Side-chain swaps in a nanobody directed at a bacterial helix-turn-helix protein

The starting design is a nanobody (VHH) that sits against a bacterial helix-turn-helix domain-containing protein, using its three complementarity-determining regions (CDRs) and part of its framework. All structures and outcomes described here are computed predictions, plausible but untested by experiment.

Target sequence: MQAQEQLYTVKEVAEILKTGVNYVYKLKNAGLLRFLVIGRLKCRKSELERFLSEYEGYDITDPFNIKPIDKEGTYETEENAHNN

Starting binder sequence: QVQLVESGGGLVQAGGSLRLSCAASGFISSTNPMHWYRQAPGKEREWVAAIPSGNGPTHYADSVKGRFTISRDNAKNTVYLQMNSLKPEDTAVYYCNVRAKYYDGRRTRYWGQGTQVTVSS

A model of the two together, with the target as the first chain:
Amino acid sequence: MQAQEQLYTVKEVAEILKTGVNYVYKLKNAGLLRFLVIGRLKCRKSELERFLSEYEGYDITDPFNIKPIDKEGTYETEENAHNN
Amino acid sequence: QVQLVESGGGLVQAGGSLRLSCAASGFISSTNPMHWYRQAPGKEREWVAAIPSGNGPTHYADSVKGRFTISRDNAKNTVYLQMNSLKPEDTAVYYCNVRAKYYDGRRTRYWGQGTQVTVSS
């Protein structure tokens, strides 16, 4: 099975994220979501997937001031790594 | 087996600086998001800073922004927290933390045992 790389415009990223274009520019400007310049801005599908995976569990409503949203015992387990 | 060992804590006067270290083993720190948390006496543990995998931007709680810097030395598999302009309110046990992803979709947060930082006025 071959991986398929795709390029999205800013508008397409906004549609996929179900948000506005201005928010996507904020993600870019905050450095959370990376773009290529091929005439206009393009985001690789693999980069969008990396962003979603990396920032799961954070409130990123303000990309310049993120905060964790899931701290203890909700969907994650905890381990002491000093006694491993 | 995952291990995280914090060091570098101590007693410092207000306005001073400390650098905390979090030595990681059993995983590669540069491919995992890593965090600093702290817990003051009688308070809940609070998030302080995050360094994502790769070359992404670092993130900070409002209370430390501009004073603290998280960084990573990949050759030493170690994460640092440079703490400048320290205040008595920064007094806490500081913990580093990594979120490991398992194939079954579960995520586990691994914690070190912490290092004490005490800031006197």
């Amino acid at each position: 099975m071959q991986a398929q790389e795709q390029l999205y415009t800013v508008k397409e990223v906004a549609e996929i994220l179900k948000t506005g274009v201005n928010y996507v520019y904020k993600l870019k400007n905050a450095g959370l979501l990376r773009f290529l310049v091929i005439g206009r801005l393009k985001c690789r599908k693999s980069e969008l997937e990396r962003f979603l995976s990396e920032y799961e569990g954070y409130d990123i409503t303000d990309p310049f001031n993120i905060k964790p949203i899931d701290k203890e015992g909700t969907y994650e387990t905890e381990e002491n790594a000093h006694n491993n | 087996q995952v291990q995280l060992v914090e060091s570098g804590g101590g007693l410092v006067q207000a306005g001073g600086s400390l650098r905390l270290s979090c030595a990681a083993s059993g995983f590669i720190s540069s491919t995992n998001p890593m965090h600093w948390y702290r817990q003051a006496p009688g308070k809940e543990r609070e998030w302080v800073a995050a360094i994502p995998s790769g070359n992404g931007p670092t993130h900070y709680a409002d209370s430390v922004k501009g004073r603290f810097t998280i960084s990573r030395d990949n050759a030493k598999n170690t994460v640092y927290l440079q703490m400048n302009s320290l205040k008595p309110e920064d007094t806490a046990v500081y913990y580093c933390n990594v979120r490991a992803k398992y194939y079954d979709g579960r995520r586990t947060r691994y914690w070190g045992q912490g290092t004490q930082v005490t800031v006197s006025s």

Residues are numbered sequentially along each chain, without an antibody numbering scheme. The binder's CDR2 lies against target Gly31, Leu32, Glu54, Tyr55 and Ile66, and His35 of CDR1 hydrogen-bonds to target Tyr58. The framework meets target Asn65, Lys67, Pro68 and Ala81, while CDR3 reaches target Glu56, Lys71 and Glu79. Each trial alters the parent, meaning the best design so far, and every swap is made in the binder.

Trial 1. The swaps are p.Ser53Ala + p.Arg99Lys + p.Arg106Asn. In the parent, Ser53 of CDR2 hydrogen-bonds to target Glu54; in CDR3, Arg99 bonds to the backbone of target Glu56 and Arg106 has no lasting partner. The variant is expected to be a much weaker binder. It cannot be placed reliably on the target, and no single swap can be blamed.

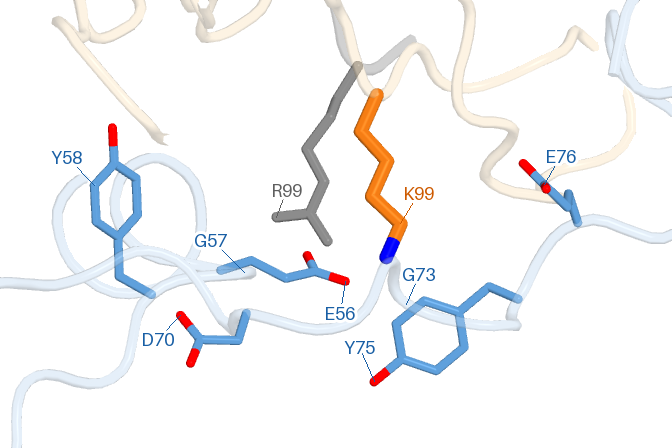
The p.Arg99Lys swap, with the old side chain in gray, the new one in orange and target residues, including Glu56, Tyr58 and Asp70, in blue. In every panel, a dashed line is a polar contact in that particular model; the text goes by what most predictions agree on, which may be fewer bonds.

Trial 2. Alone, p.Arg99Asn shortens and neutralizes the CDR3 residue that bonds to the backbone of target Glu56. A weaker binder is expected. Again no dependable pose emerges, but the result suggests that reach, positive charge or both matter beside this acidic surface.

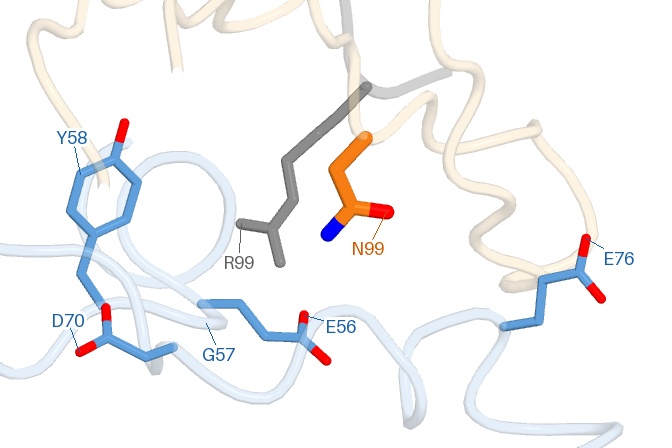
The p.Arg99Asn swap with target Glu56, Tyr58 and Asp70.

Trial 3. In CDR3, p.Thr108Asn replaces a threonine that only grazes target Thr77 and Glu79. This design is expected to be a stronger binder and becomes the parent. Asn108 rests against target Ala81 and the pose shifts: binder Pro33 takes over from Pro52 against target Glu54, while framework Tyr37 and Trp47 meet target Glu72 and Tyr58, respectively. The gain may owe more to this reseating than to the asparagine's own contact.

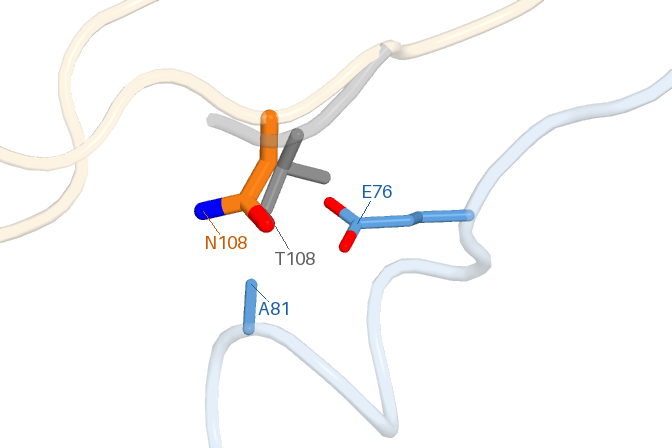
The p.Thr108Asn swap near target Glu76 and Ala81, with the old binder laid onto the new pose.

Trial 4. The combination p.Pro33Trp + p.Arg99Lys + p.Arg109Gln spans two loops. Pro33 of CDR1 lies against target Glu54; in CDR3, Arg99 bonds to the backbone of target Glu56 and Arg109 forms a salt bridge with target Glu72. The result is expected to be a much stronger binder, and all three swaps are kept. In a shifted pose, Trp33 hydrogen-bonds to target Glu54 and packs against it and against Tyr55, Tyr58 and Ile66. Lys99 lies on target Tyr75 and forms a salt bridge with Asp70, which binder Tyr37 also engages. Gln109 contacts target Tyr75, hydrogen-bonds to Thr77 and pairs its backbone with Glu76 and Glu78. Aromatic packing, charge pairing and strand-like bonding may all contribute, but this trial cannot separate them.

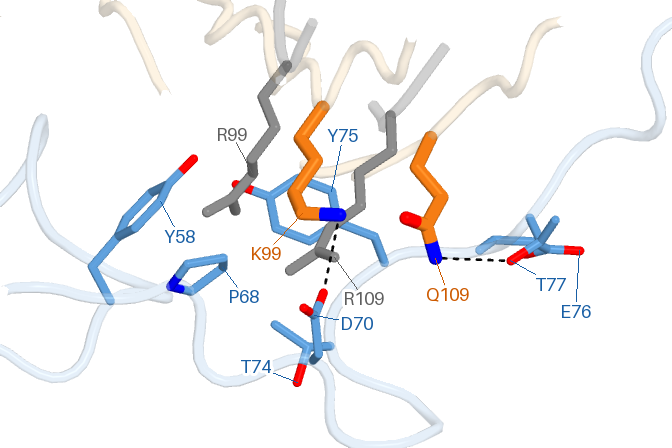
The p.Arg99Lys + p.Arg109Gln swaps with target Asp70, Tyr75, Glu76 and Thr77.

Trial 5. With p.Ala100Val, a CDR3 residue that just brushes target Tyr75 grows larger. The variant is expected to bind about as well as the parent, which is retained. Valine makes the same marginal contact, so its extra carbons probably bury little of the target.

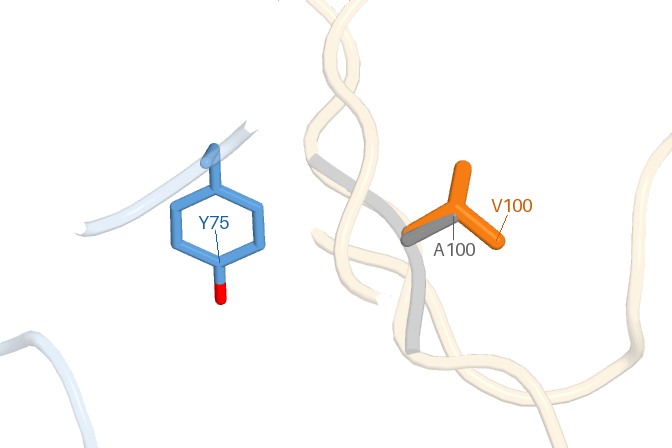
The p.Ala100Val swap beside target Tyr75.

Trial 6. Next comes p.Ser53Tyr + p.Ala100Met + p.Lys101Asn. Binder Ser53 and Ala100 graze target Glu54 and Tyr75, respectively, while Lys101 of CDR3 lies on target Tyr75 and bonds to the target backbone at Ser53 and Glu56. A much weaker binder is expected. None of the new side chains keeps a stable contact. The pose moves, bringing binder Tyr102 onto target Glu56 and Gly57 and breaking the salt bridge from binder Arg107 to target Glu56. CDR3 appears to be displaced, though the responsible swap is unknown.

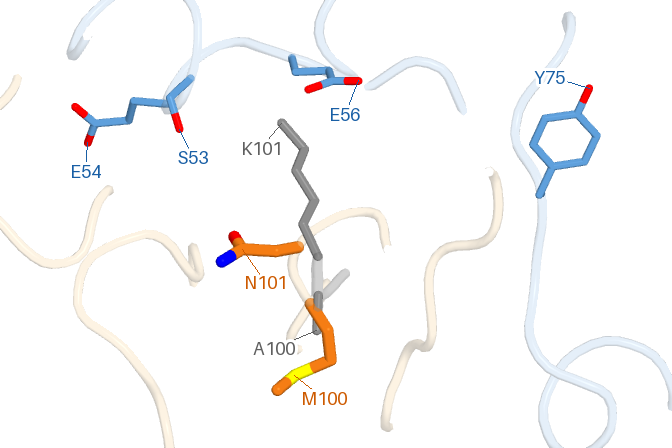
The p.Ala100Met + p.Lys101Asn swaps with target Ser53, Glu54, Glu56 and Tyr75.

Trial 7. The swap p.Lys99Ile puts a branched hydrocarbon where lysine pairs with target Asp70 and lies along Tyr75. It is expected to give a weaker binder. Isoleucine keeps the tyrosine contact but cannot form the salt bridge; binder Tyr37 also releases target Asp70, and binder Gln109 loses its hydrogen bond to target Thr77. The lysine's charge therefore seems to organize neighboring contacts too.

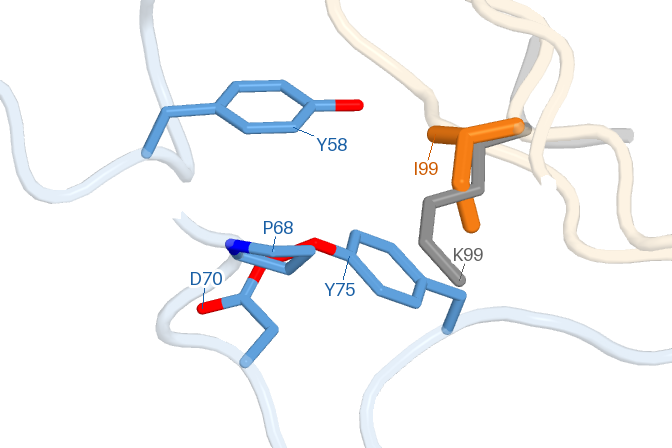
The p.Lys99Ile swap among target Tyr58, Pro68, Asp70 and Tyr75.

Trial 8. In p.Gln109Tyr, an aromatic ring replaces the CDR3 glutamine that runs alongside target residues Tyr75 to Glu78. This variant is expected to be a much weaker binder. The pose shifts, and Tyr109 instead touches target Gly73 and hydrogen-bonds to Asp70, which loses its binder partners Tyr37 and Lys99. The new bond probably cannot repay the loss of those contacts and of the backbone pairing.

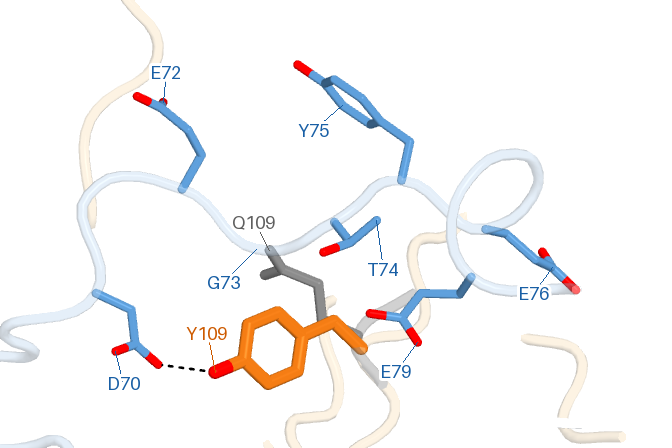
The p.Gln109Tyr swap with target Asp70, Gly73, Tyr75 and Glu76.

Trial 9. Binder Asn108, which now touches and hydrogen-bonds to target Glu78, is shortened by p.Asn108Ser. Expected binding is essentially unchanged, and the parent stays. Serine reproduces both interactions, suggesting that either small polar side chain can serve here.

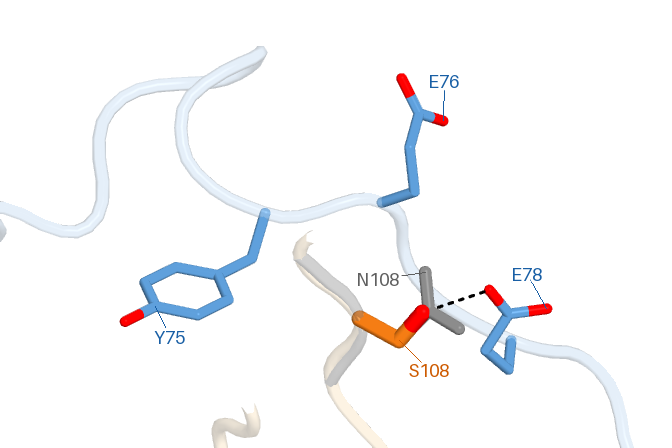
The p.Asn108Ser swap near target Tyr75, Glu76 and Glu78.

Trial 10. The swap p.Lys101Leu removes the charge from a CDR3 residue that rests on target Tyr75 and bonds to the target backbone at Ser53 and Glu56. The design is expected to be a stronger binder and is carried forward. Leucine keeps only the tyrosine contact, but binder Arg107 gains hydrogen bonds to target Tyr75 and the backbone of target Ser53, and settles against Thr74. Binder Trp33 loses its packing against target Glu54. Plausibly, leucine supplies the nonpolar contact while leaving the polar site to the arginine.

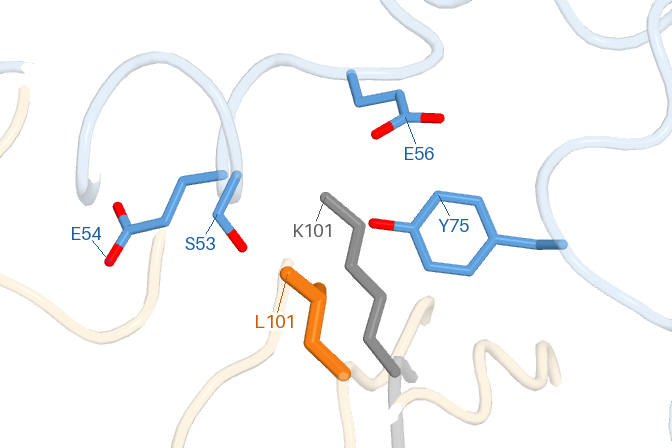
The p.Lys101Leu swap with target Ser53, Glu54, Glu56 and Tyr75.

Trial 11. With p.Arg107Asn, a short amide replaces the CDR3 arginine that forms a salt bridge with target Glu56 and also contacts target Ser53, Thr74, Tyr75 and Glu76. A much weaker binder is expected. Asparagine retains only the packing against target Tyr75 and the backbone pairing with Glu76, and binder Lys65 and Gln109 lose hydrogen bonds elsewhere. Arginine's length and charge appear necessary to span these two stretches of the target.

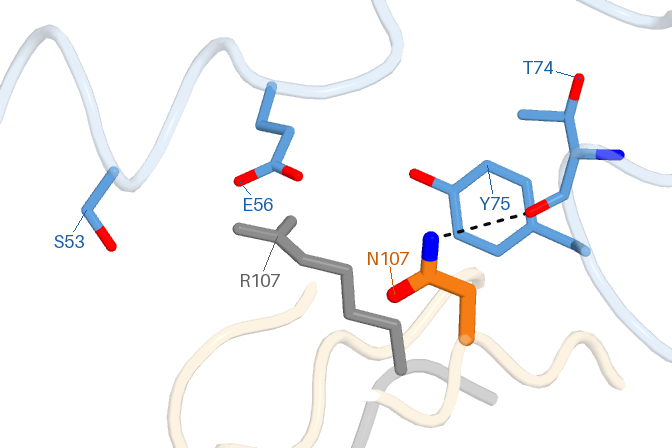
The p.Arg107Asn swap among target Ser53, Glu56, Thr74 and Tyr75.

Trial 12. The swap p.Gln109Arg restores the starting residue where glutamine lies along target Tyr75 to Glu78. The reversion is expected to be a much weaker binder. Arg109 merely brushes target Ala81 in an altered pose, and binder Tyr37 and Lys99 let go of target Asp70. This isolates Gln109 as important to the parent and suggests that positive charge helps on this acidic target only where it fits.

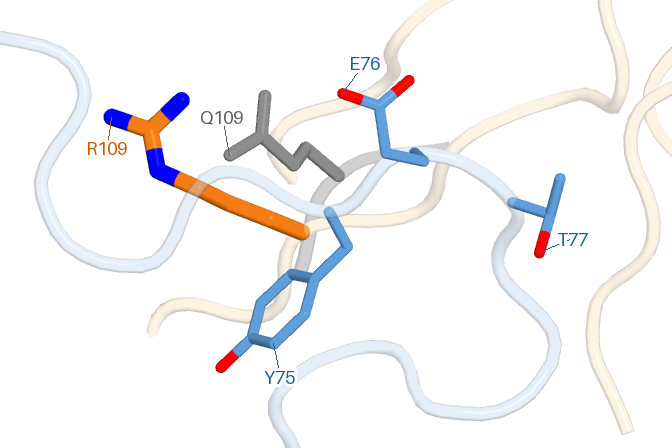
The p.Gln109Arg swap beside target Tyr75, Glu76 and Thr77.

Trial 13. Here p.Gln109Tyr is applied to the parent carrying Leu101, again replacing the glutamine that pairs with the target backbone and bonds to target Thr77. The expectation is a weaker binder. Tyr109 packs against target Glu72, Tyr75 and Glu76 and bonds to Asp70, but the backbone pairing disappears and binder Tyr37 loses that aspartate. As in trial 8, the ring seems to compete with existing contacts.

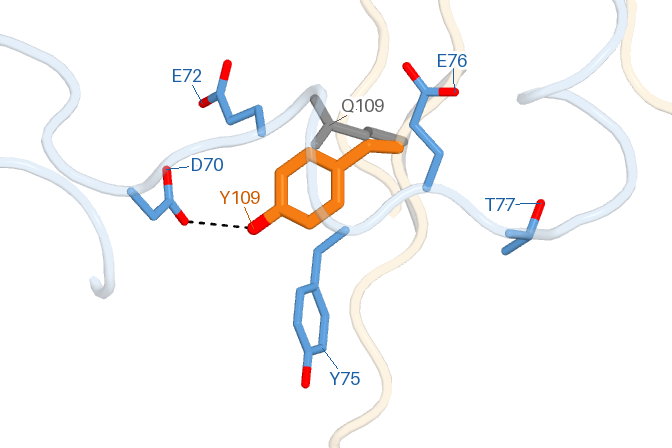
The p.Gln109Tyr swap with target Asp70, Glu72, Tyr75, Glu76 and Thr77.

Trial 14. Binder Leu101, which rests on target Tyr75, is exchanged in p.Leu101Pro. This design is expected to be a much weaker binder. Proline finds no lasting contact and the pose changes, with binder Lys99 leaving target Tyr75 and binder Arg107 losing contacts at target Ser53 and Glu56. Binder Tyr102 moves onto target Glu56 and Gly57, as in trial 6. Proline probably both lacks the reach and distorts the loop.

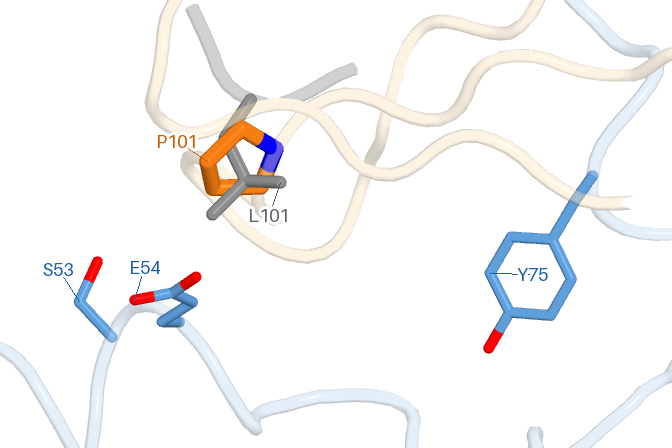
The p.Leu101Pro swap near target Ser53, Glu54 and Tyr75.

Trial 15. The swap p.Asn108His alters a residue that, in this parent, only skims target Tyr75, Glu76 and Glu78. The variant is expected to be a comparable binder and is not adopted. Histidine packs against both glutamates and hydrogen-bonds to target Glu78; the contacts do not explain why no gain follows.

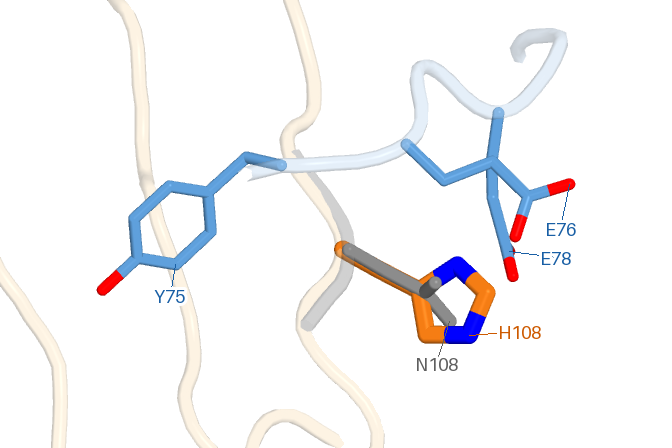
The p.Asn108His swap with target Tyr75, Glu76 and Glu78.

Trial 16. In CDR2, p.His59Asp replaces a ring that lies against target Ile66 with a short acid. The result is expected to be a much weaker binder. Its placement on the target is too uncertain to assign contacts. A reasonable inference is that aspartate gives up the ring's packing and is costly to bury beside a hydrophobic residue.

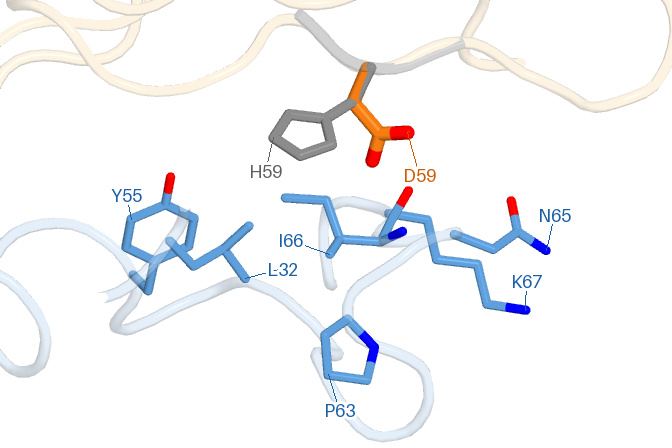
The p.His59Asp swap near target Leu32, Tyr55 and Ile66, with the variant laid onto the parent's pose.

Trial 17. At the end of CDR3, p.Tyr110Lys exchanges a tyrosine resting against target Glu78 for a flexible, positive side chain. A weaker binder is expected. Lysine touches target Glu78 and hydrogen-bonds to Asn80 but forms no salt bridge, and binder Leu101 loses target Tyr75. The ring may help to hold the loop in shape.

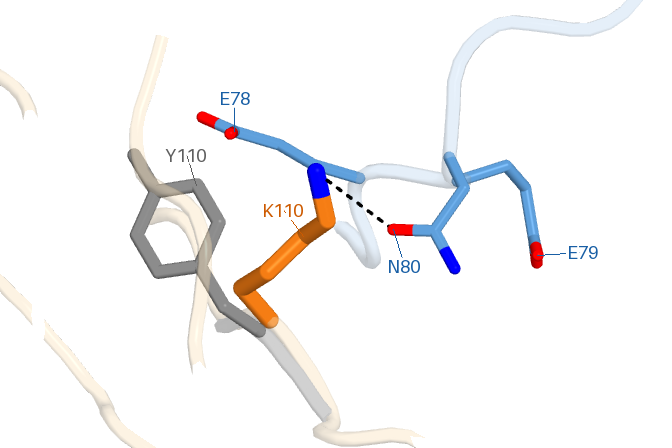
The p.Tyr110Lys swap beside target Glu78, Glu79 and Asn80.

Trial 18. The swaps are p.Asn55Lys + p.Leu101Phe + p.Asn108Asp. Asn55 of CDR2 grazes target Arg34; in CDR3, Leu101 lies on target Tyr75 and Asn108 skims target Tyr75, Glu76 and Glu78. Together they are expected to give a much weaker binder. Lys55 presses against the like-charged target Arg34, Phe101 only brushes target Ser53, and Asp108 has no stable partner. The pose shifts, and binder Tyr37 and Lys99 lose target Asp70. Charge repulsion at binder positions 55 and 108 and excess bulk at 101 are all possible causes, none of them isolated.

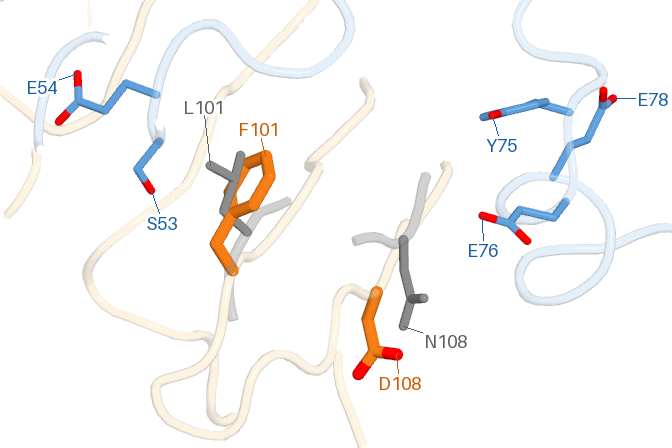
The p.Leu101Phe + p.Asn108Asp swaps with target Ser53, Tyr75, Glu76 and Glu78.

The best design overall is that of trial 10, carrying p.Pro33Trp + p.Arg99Lys + p.Lys101Leu + p.Thr108Asn + p.Arg109Gln. It is expected to be a much stronger binder than the starting design, and its interface is predicted with confidence.

Final binder sequence: QVQLVESGGGLVQAGGSLRLSCAASGFISSTNWMHWYRQAPGKEREWVAAIPSGNGPTHYADSVKGRFTISRDNAKNTVYLQMNSLKPEDTAVYYCNVKALYYDGRRNQYWGQGTQVTVSS

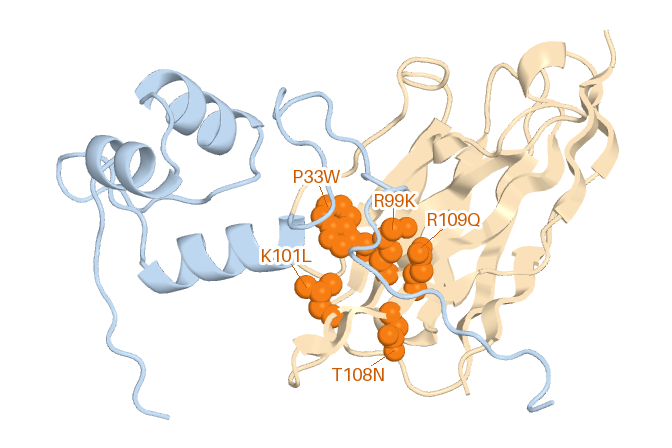
The whole final complex, with the target in pale blue, the binder in pale orange and the side chains that differ from the start as orange spheres.

Against this target, the predictions favor a CDR3 that gathers around target Tyr75 and pairs with nearby acids. In the binder, this means lysine at 99 for target Asp70, a moderately sized nonpolar residue such as leucine at 101, arginine at 107 for target Glu56, and glutamine at 109, where the backbone pairs with target Glu76 and Glu78. Rings supply much of the remaining interface: binder His59 against target Ile66, binder Tyr110 against target Glu78, framework Tyr37 at target Asp70, and binder Trp33 against target Tyr55 and Tyr58, although the last two are never tested alone. Binder position 100 accepts alanine or valine, and 108 accepts asparagine, serine or histidine. The predictions disfavor uncharged replacements at binder positions 99 and 107, proline at 101, arginine or tyrosine at 109, aspartate at 59 and lysine at 110. More generally, they favor preserving the network around target Glu56, Asp70 and Tyr75 over adding a new contact at its expense.